An isoleucine on an exposed strand sits at the heart of this site, offering both its backbone and its side chain amid aromatic and acidic neighbours. It belongs to the target, a CPXCG motif-containing cysteine-rich protein from Bdellovibrio.

Target sequence: MDYKVICPHCREKFAMTLYHEDGDDQEFIYDCEVCCHPIAIQAHWDQEHRRFSLNVGRGDGYDEMPI

Starting design, a 94-residue minibinder: GLSRRYRYLYVRLRRGRRVVSINAPGNRVRLPPLEGPYISDVLVIRAERPLPVHSLREVERLRRAGYDFLYREFRVSSLEEAKEAVRRVVREAQ

A model of the two together, with the target as the first chain:
Amino acid sequence: MDYKVICPHCREKFAMTLYHEDGDDQEFIYDCEVCCHPIAIQAHWDQEHRRFSLNVGRGDGYDEMPI
Amino acid sequence: GLSRRYRYLYVRLRRGRRVVSINAPGNRVRLPPLEGPYISDVLVIRAERPLPVHSLREVERLRRAGYDFLYREFRVSSLEEAKEAVRRVVREAQ
């Protein structure tokens, strides 16, 4: 199922495909494809509405580690 | 920004019905704090630009599109073990 997400940094809209089969409690950590600033998304399965409820935030609370 | 690093990382940490999906350039990663055992899937993709992957279900689409990638699975019990798993796959890829 596709979800619309608004980047909290640059306000650009993008779509994400989420799969309930991956789990009821999912977190996504990545850089915005437009502005490259970090995004953190929490997705929780809402059984009543049969869809994910998304909380989109800035991901700058996690420090990068070099590999 | 990825021209010097023509690799992209997907790291998936799973514990029961909880999943954390992390996408990063091949020279850095943001790992959350970890407690207890997880299954860690590490995917290194040879790509000229960022290639966000949010599910292992997308792996077959990458293969059909002709992307070259390396995939390994680990059991990890700490942040340090998760870091080592990522380093190992990146080193193995090139």

Every structure and outcome here is a computed prediction, not a laboratory measurement. Each step alters the current lead, initially the starting design, and is compared with it. Residues belong to the binder unless assigned to the target.

## Step 1: R12K and I22V

What happens with R12K in strand 1 and I22V in strand 2?

Result: The pair is predicted to weaken binding. Lysine keeps the salt bridge to target D22, and valine still rests against target I29. However, R17 loses its backbone hydrogen bonds to target D24 and D25, suggesting that conservative changes can disturb nearby strand pairing.

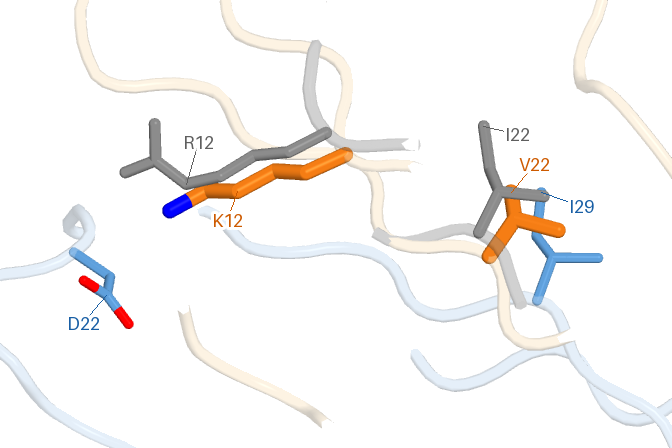
R12K and I22V are shown with old side chains in gray, new ones in orange, and target D22 and I29 in blue. Throughout, dashed lines are the polar contacts of just the one model drawn; the text follows the consensus of the predictions, so the two can differ.

## Step 2: R17A and E58R

How do R17A, in a loop, and E58R, in helix 1, fare?

Result: This variant is far inferior by the score. R17 had backbone bonds to target D24 and D25 and a salt bridge to the former, while E58 only grazed target T17 and Y19. The variant cannot be placed reliably, so its contacts are unknown.

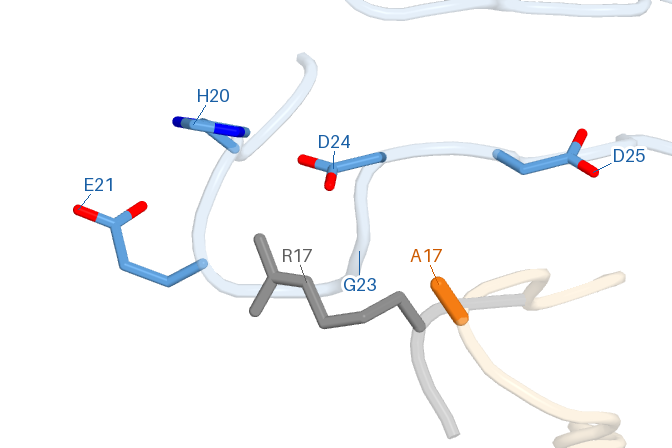
R17A is overlaid on the earlier design's pose, near target H20, D24 and D25.

## Step 3: V19T and P52Y

What follows from V19T in strand 2 and P52Y in a loop?

Result: Binding is predicted to improve, and both changes enter the current lead. Threonine keeps valine's branched shape and backbone bonds to target D25 and E27, adding a hydrogen bond to the backbone of target D22. Tyrosine retains proline's contact with target E33, reaches target Y30 and bonds to the backbone of target D31. Either change could explain the gain.

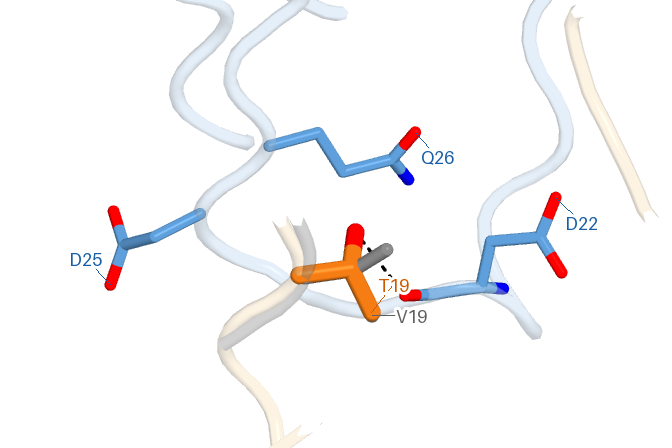
V19T appears beside target D22, D25 and Q26.

## Step 4: S21L

What does S21L do in strand 2?

Result: It is predicted to impair binding. Like serine, leucine pairs with the backbone of target E27 and I29 and lies against target F28. Elsewhere, R12 loses its salt bridge to target D22, and R57 switches there from target E21. The added bulk may shift the fit.

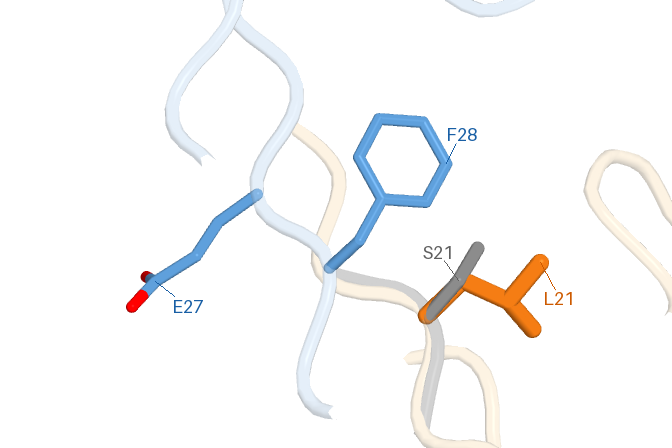
S21L is drawn with target E27 and F28.

## Step 5: I22V and L31K

What if I22V in strand 2 accompanies L31K in strand 3?

Result: Predicted binding weakens sharply. In the current lead, I22 touches target I29 and L31 bonds to the backbone of target D63. No dependable arrangement emerges for the variant, leaving the cause uncertain.

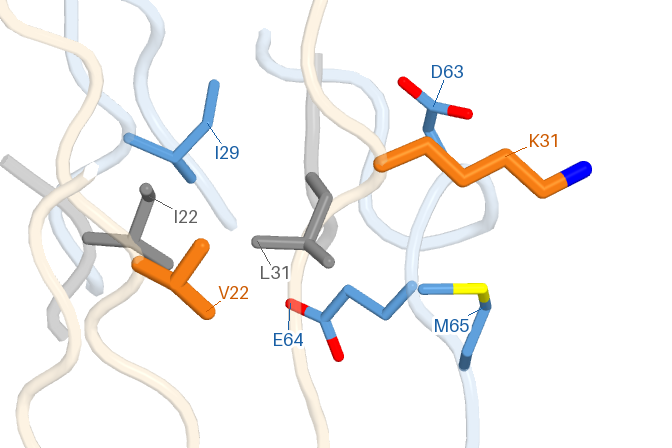
I22V and L31K are shown with target I29, D63, E64 and M65.

## Step 6: R17K and S21I

How does the design respond to R17K in the loop and S21I in strand 2?

Result: By the score, it is far inferior. Lysine preserves the bonds to target D24 and D25 but lacks arginine's hydrogen bond to target H20, and R18 stops resting against target D25. Isoleucine keeps serine's contacts. These modest differences do not fully explain so large a drop.

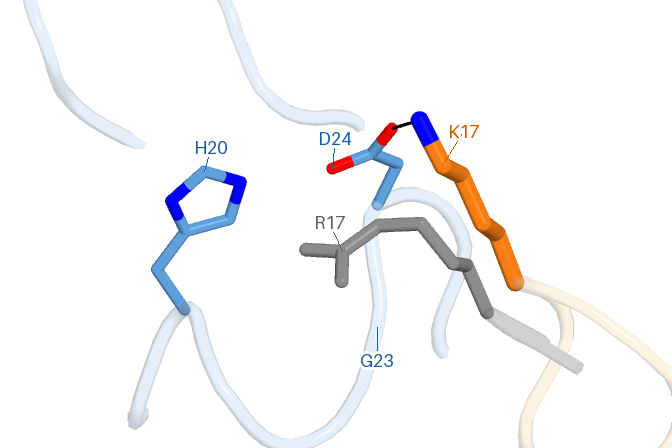
R17K is seen beside target H20, G23 and D24.

## Step 7: N27I and S55N

What comes of the loop changes N27I and S55N?

Result: Together they are predicted to weaken binding. Position 27 keeps its backbone bond to target I67. Asparagine at 55 still meets target Y19 but loses serine's hydrogen bond to target D22, which may contribute, although R57 gains a salt bridge there.

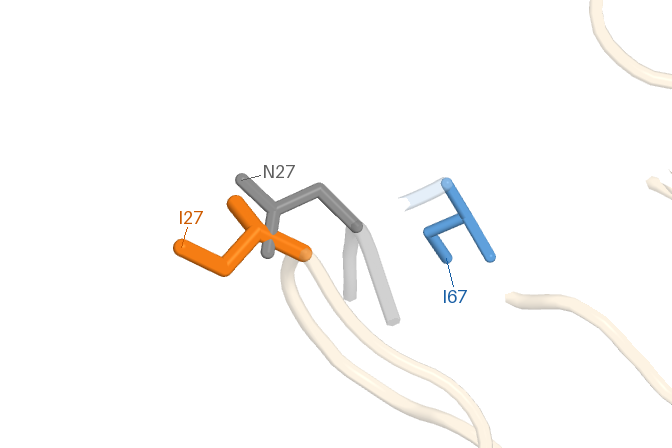
N27I is pictured with target I67.

## Step 8: R30H

How does R30H in strand 3 compare?

Result: The change is inferior by the score. Arginine forms salt bridges with target D31 and E64 and leans on target P38, whereas histidine only touches target E64. Shorter and mostly uncharged, it probably serves this acidic patch less well.

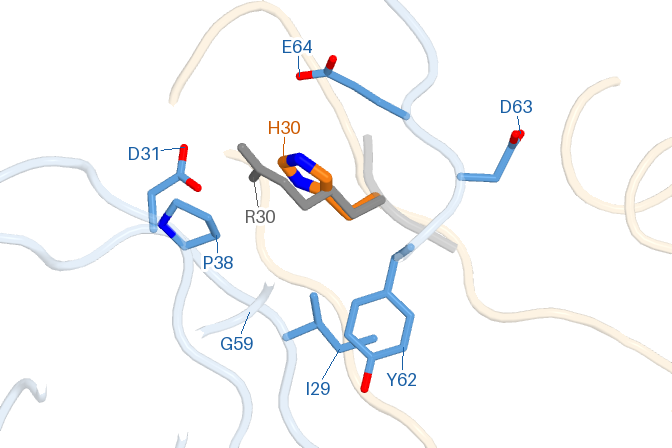
R30H is shown among target residues including D31, P38 and E64.

## Step 9: R17K and T19R

What happens when R17K in the loop joins T19R in strand 2?

Result: Binding is predicted to be greatly impaired. Position 17 loses its bonds to target H20, D24 and D25, and position 19 loses its backbone bond to target D25. This end of the strand pairing seems to fray, despite extra positive charge near an acidic surface.

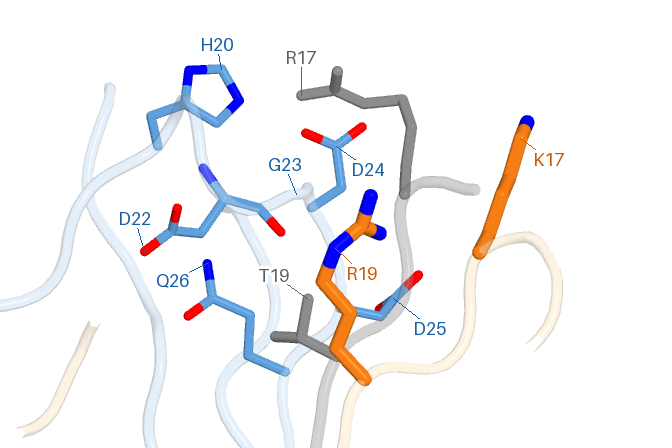
R17K and T19R appear with target H20, D22, D24 and D25.

## Step 10: L43I

What is the effect of L43I in strand 4?

Result: It is predicted to strengthen binding and joins the current lead. Neither side chain makes lasting contact with the target, and S55 loses its hydrogen bond to target D22. The contacts do not explain the gain, though isoleucine's preference for strands might steady the fold.

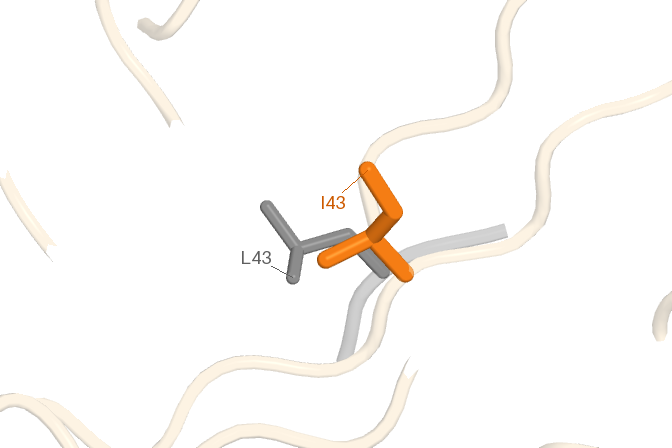
L43I is shown with no target residue near enough to draw.

## Step 11: L9W and S40A

How do L9W in strand 1 and S40A in strand 4 fare?

Result: The pair is superior by the score, and both are carried forward. Tryptophan, like leucine, meets target I67, while position 40 has no persistent target contact. L31 and V86 now touch target M65, as R87 lets go of it. The large ring may consolidate this hydrophobic patch, but its effect cannot be separated from that of S40A.

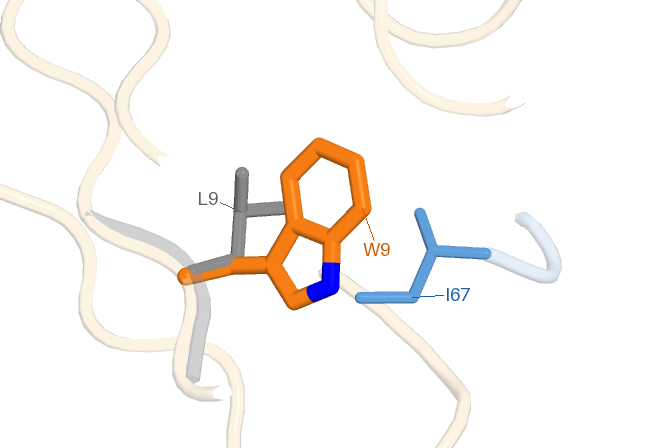
L9W is drawn beside target I67.

## Step 12: L31I

What does L31I do in strand 3?

Result: Predicted binding weakens. Isoleucine keeps the backbone bond to target D63 and the contact with target M65, but V20 and R30 slip off target I29, and R18 loses its salt bridge to target D25. Leucine's particular shape may seat the sheet better.

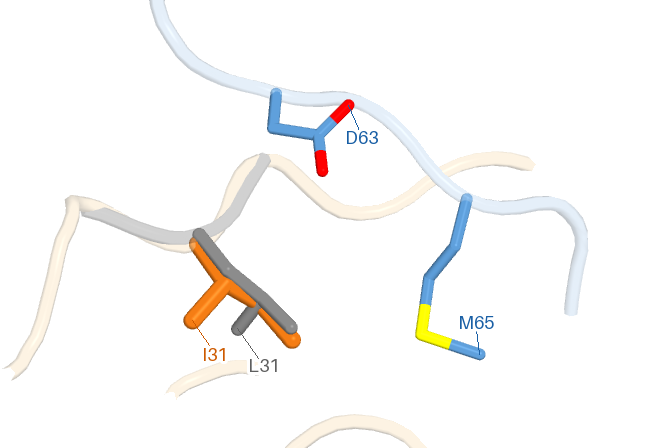
L31I is pictured with target D63 and M65.

## Step 13: V20L and R30A

What follows from V20L in strand 2 and R30A in strand 3?

Result: They are predicted to impair binding severely. Leucine maintains valine's contacts with target E27 and I29. Alanine gives up the salt bridges to target D31 and E64 and the contact with target P38. That loss is the likelier cause, consistent with step 8, though V20L may contribute.

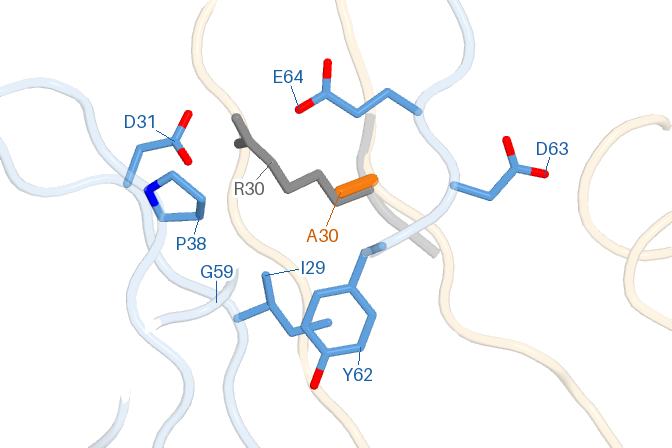
R30A appears near target I29, D31, P38 and E64.

## Step 14: R17G and L31V

What if the loop takes R17G and strand 3 takes L31V?

Result: The variant is far inferior by the score. Both positions keep their backbone bonds, but glycine loses the salt bridge to target D24 and valine no longer reaches target M65. Backbone pairing alone appears insufficient here.

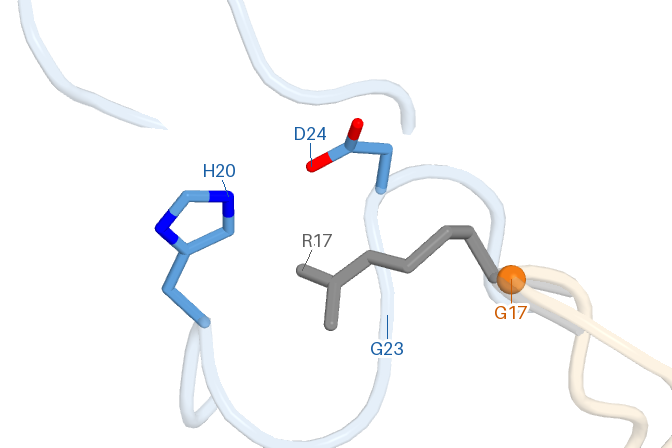
R17G is shown with target H20, G23 and D24.

## Step 15: H54Y and L79F

How do H54Y in a loop and L79F in helix 2 compare with the current lead?

Result: Much weaker binding is predicted. Tyrosine keeps histidine's contacts with target M16, F28 and Y30 and adds a hydrogen bond to target E33. Phenylalanine only brushes target D63, where leucine rested. Either larger side chain may fit poorly enough to outweigh the new bond.

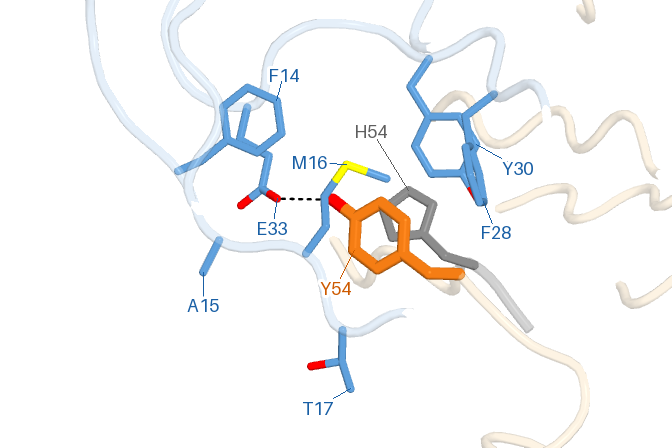
H54Y is seen among target M16, F28, Y30 and E33.

## Step 16: S21G and R30K

What comes of S21G in strand 2 with R30K in strand 3?

Result: This combination is predicted to weaken binding greatly. Lysine reproduces arginine's contacts, including the salt bridges. Glycine keeps the backbone pairing but loses touch with target F28, and H54 parts from target Y30. Looser aromatic packing may be responsible, though R30K cannot be ruled out.

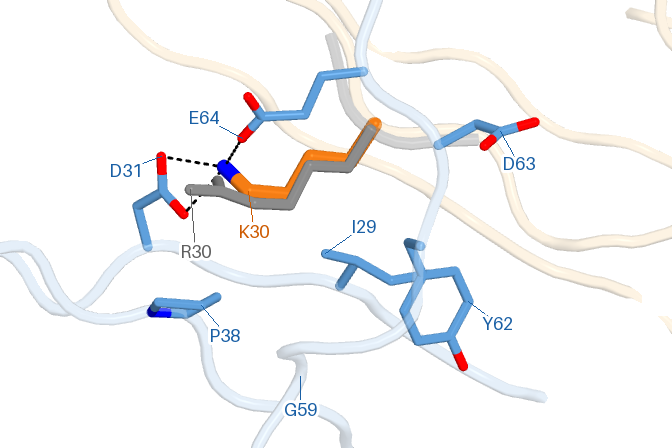
R30K is drawn with target I29, D31, P38 and E64.

## Step 17: R12H and V86E

What happens with R12H in strand 1 and V86E in helix 2?

Result: By the score, the pair is far inferior. Histidine loses the salt bridge to target D22, and T19 loses its bond to that residue's backbone. Glutamate still touches target M65, but brings a probably unfavorable charge to a hydrophobic contact.

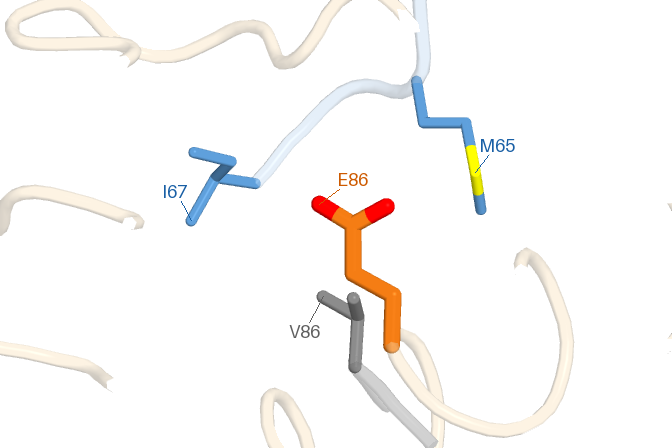
V86E appears beside target M65 and I67.

## The final design

The best design comes from step 11 and carries L9W, V19T, S40A, L43I and P52Y. It is far superior to the start by the score, and its interface is predicted with confidence.

Final sequence: GLSRRYRYWYVRLRRGRRTVSINAPGNRVRLPPLEGPYIADVIVIRAERPLYVHSLREVERLRRAGYDFLYREFRVSSLEEAKEAVRRVVREAQ

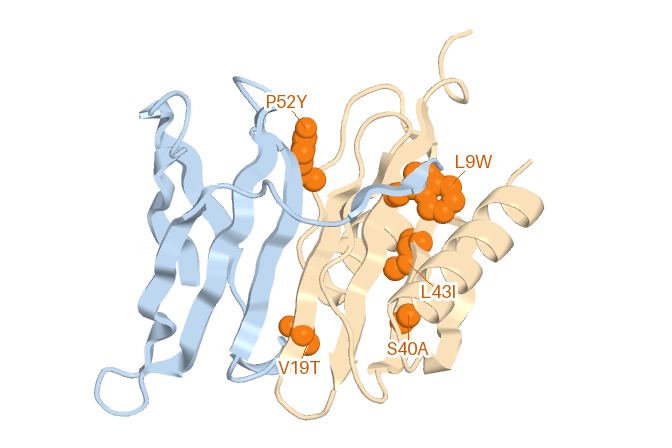
The whole final complex shows the target in pale blue and the binder in pale orange, with changed side chains as orange spheres.

## What does this target want from a binder?

The predictions favor backbone pairing along two stretches: binder residues 17 to 23 with target D24 to I29, and binder residues 27 to 31 with target D63 to I67.

Around that frame, they favor long, positive side chains facing acids: R12 at target D22, R17 at target D24, and R30 at target D31 and E64. Hydrophobic W9, V29, L31, V86 and V90 cover target M65 and I67. Small, polar T19 and S21 suit strand 2, while Y52 and H54 meet the aromatic surface around target Y30. Away from the interface, isoleucine is preferred to leucine at 43.

Single changes argue against leucine at 21, histidine at 30 and isoleucine at 31. Less certainly, paired changes argue against shortening the arginines at 12, 17 and 30, or placing arginine at 19, glycine at 21, larger rings at 54 and 79, or charges at 31 and 86.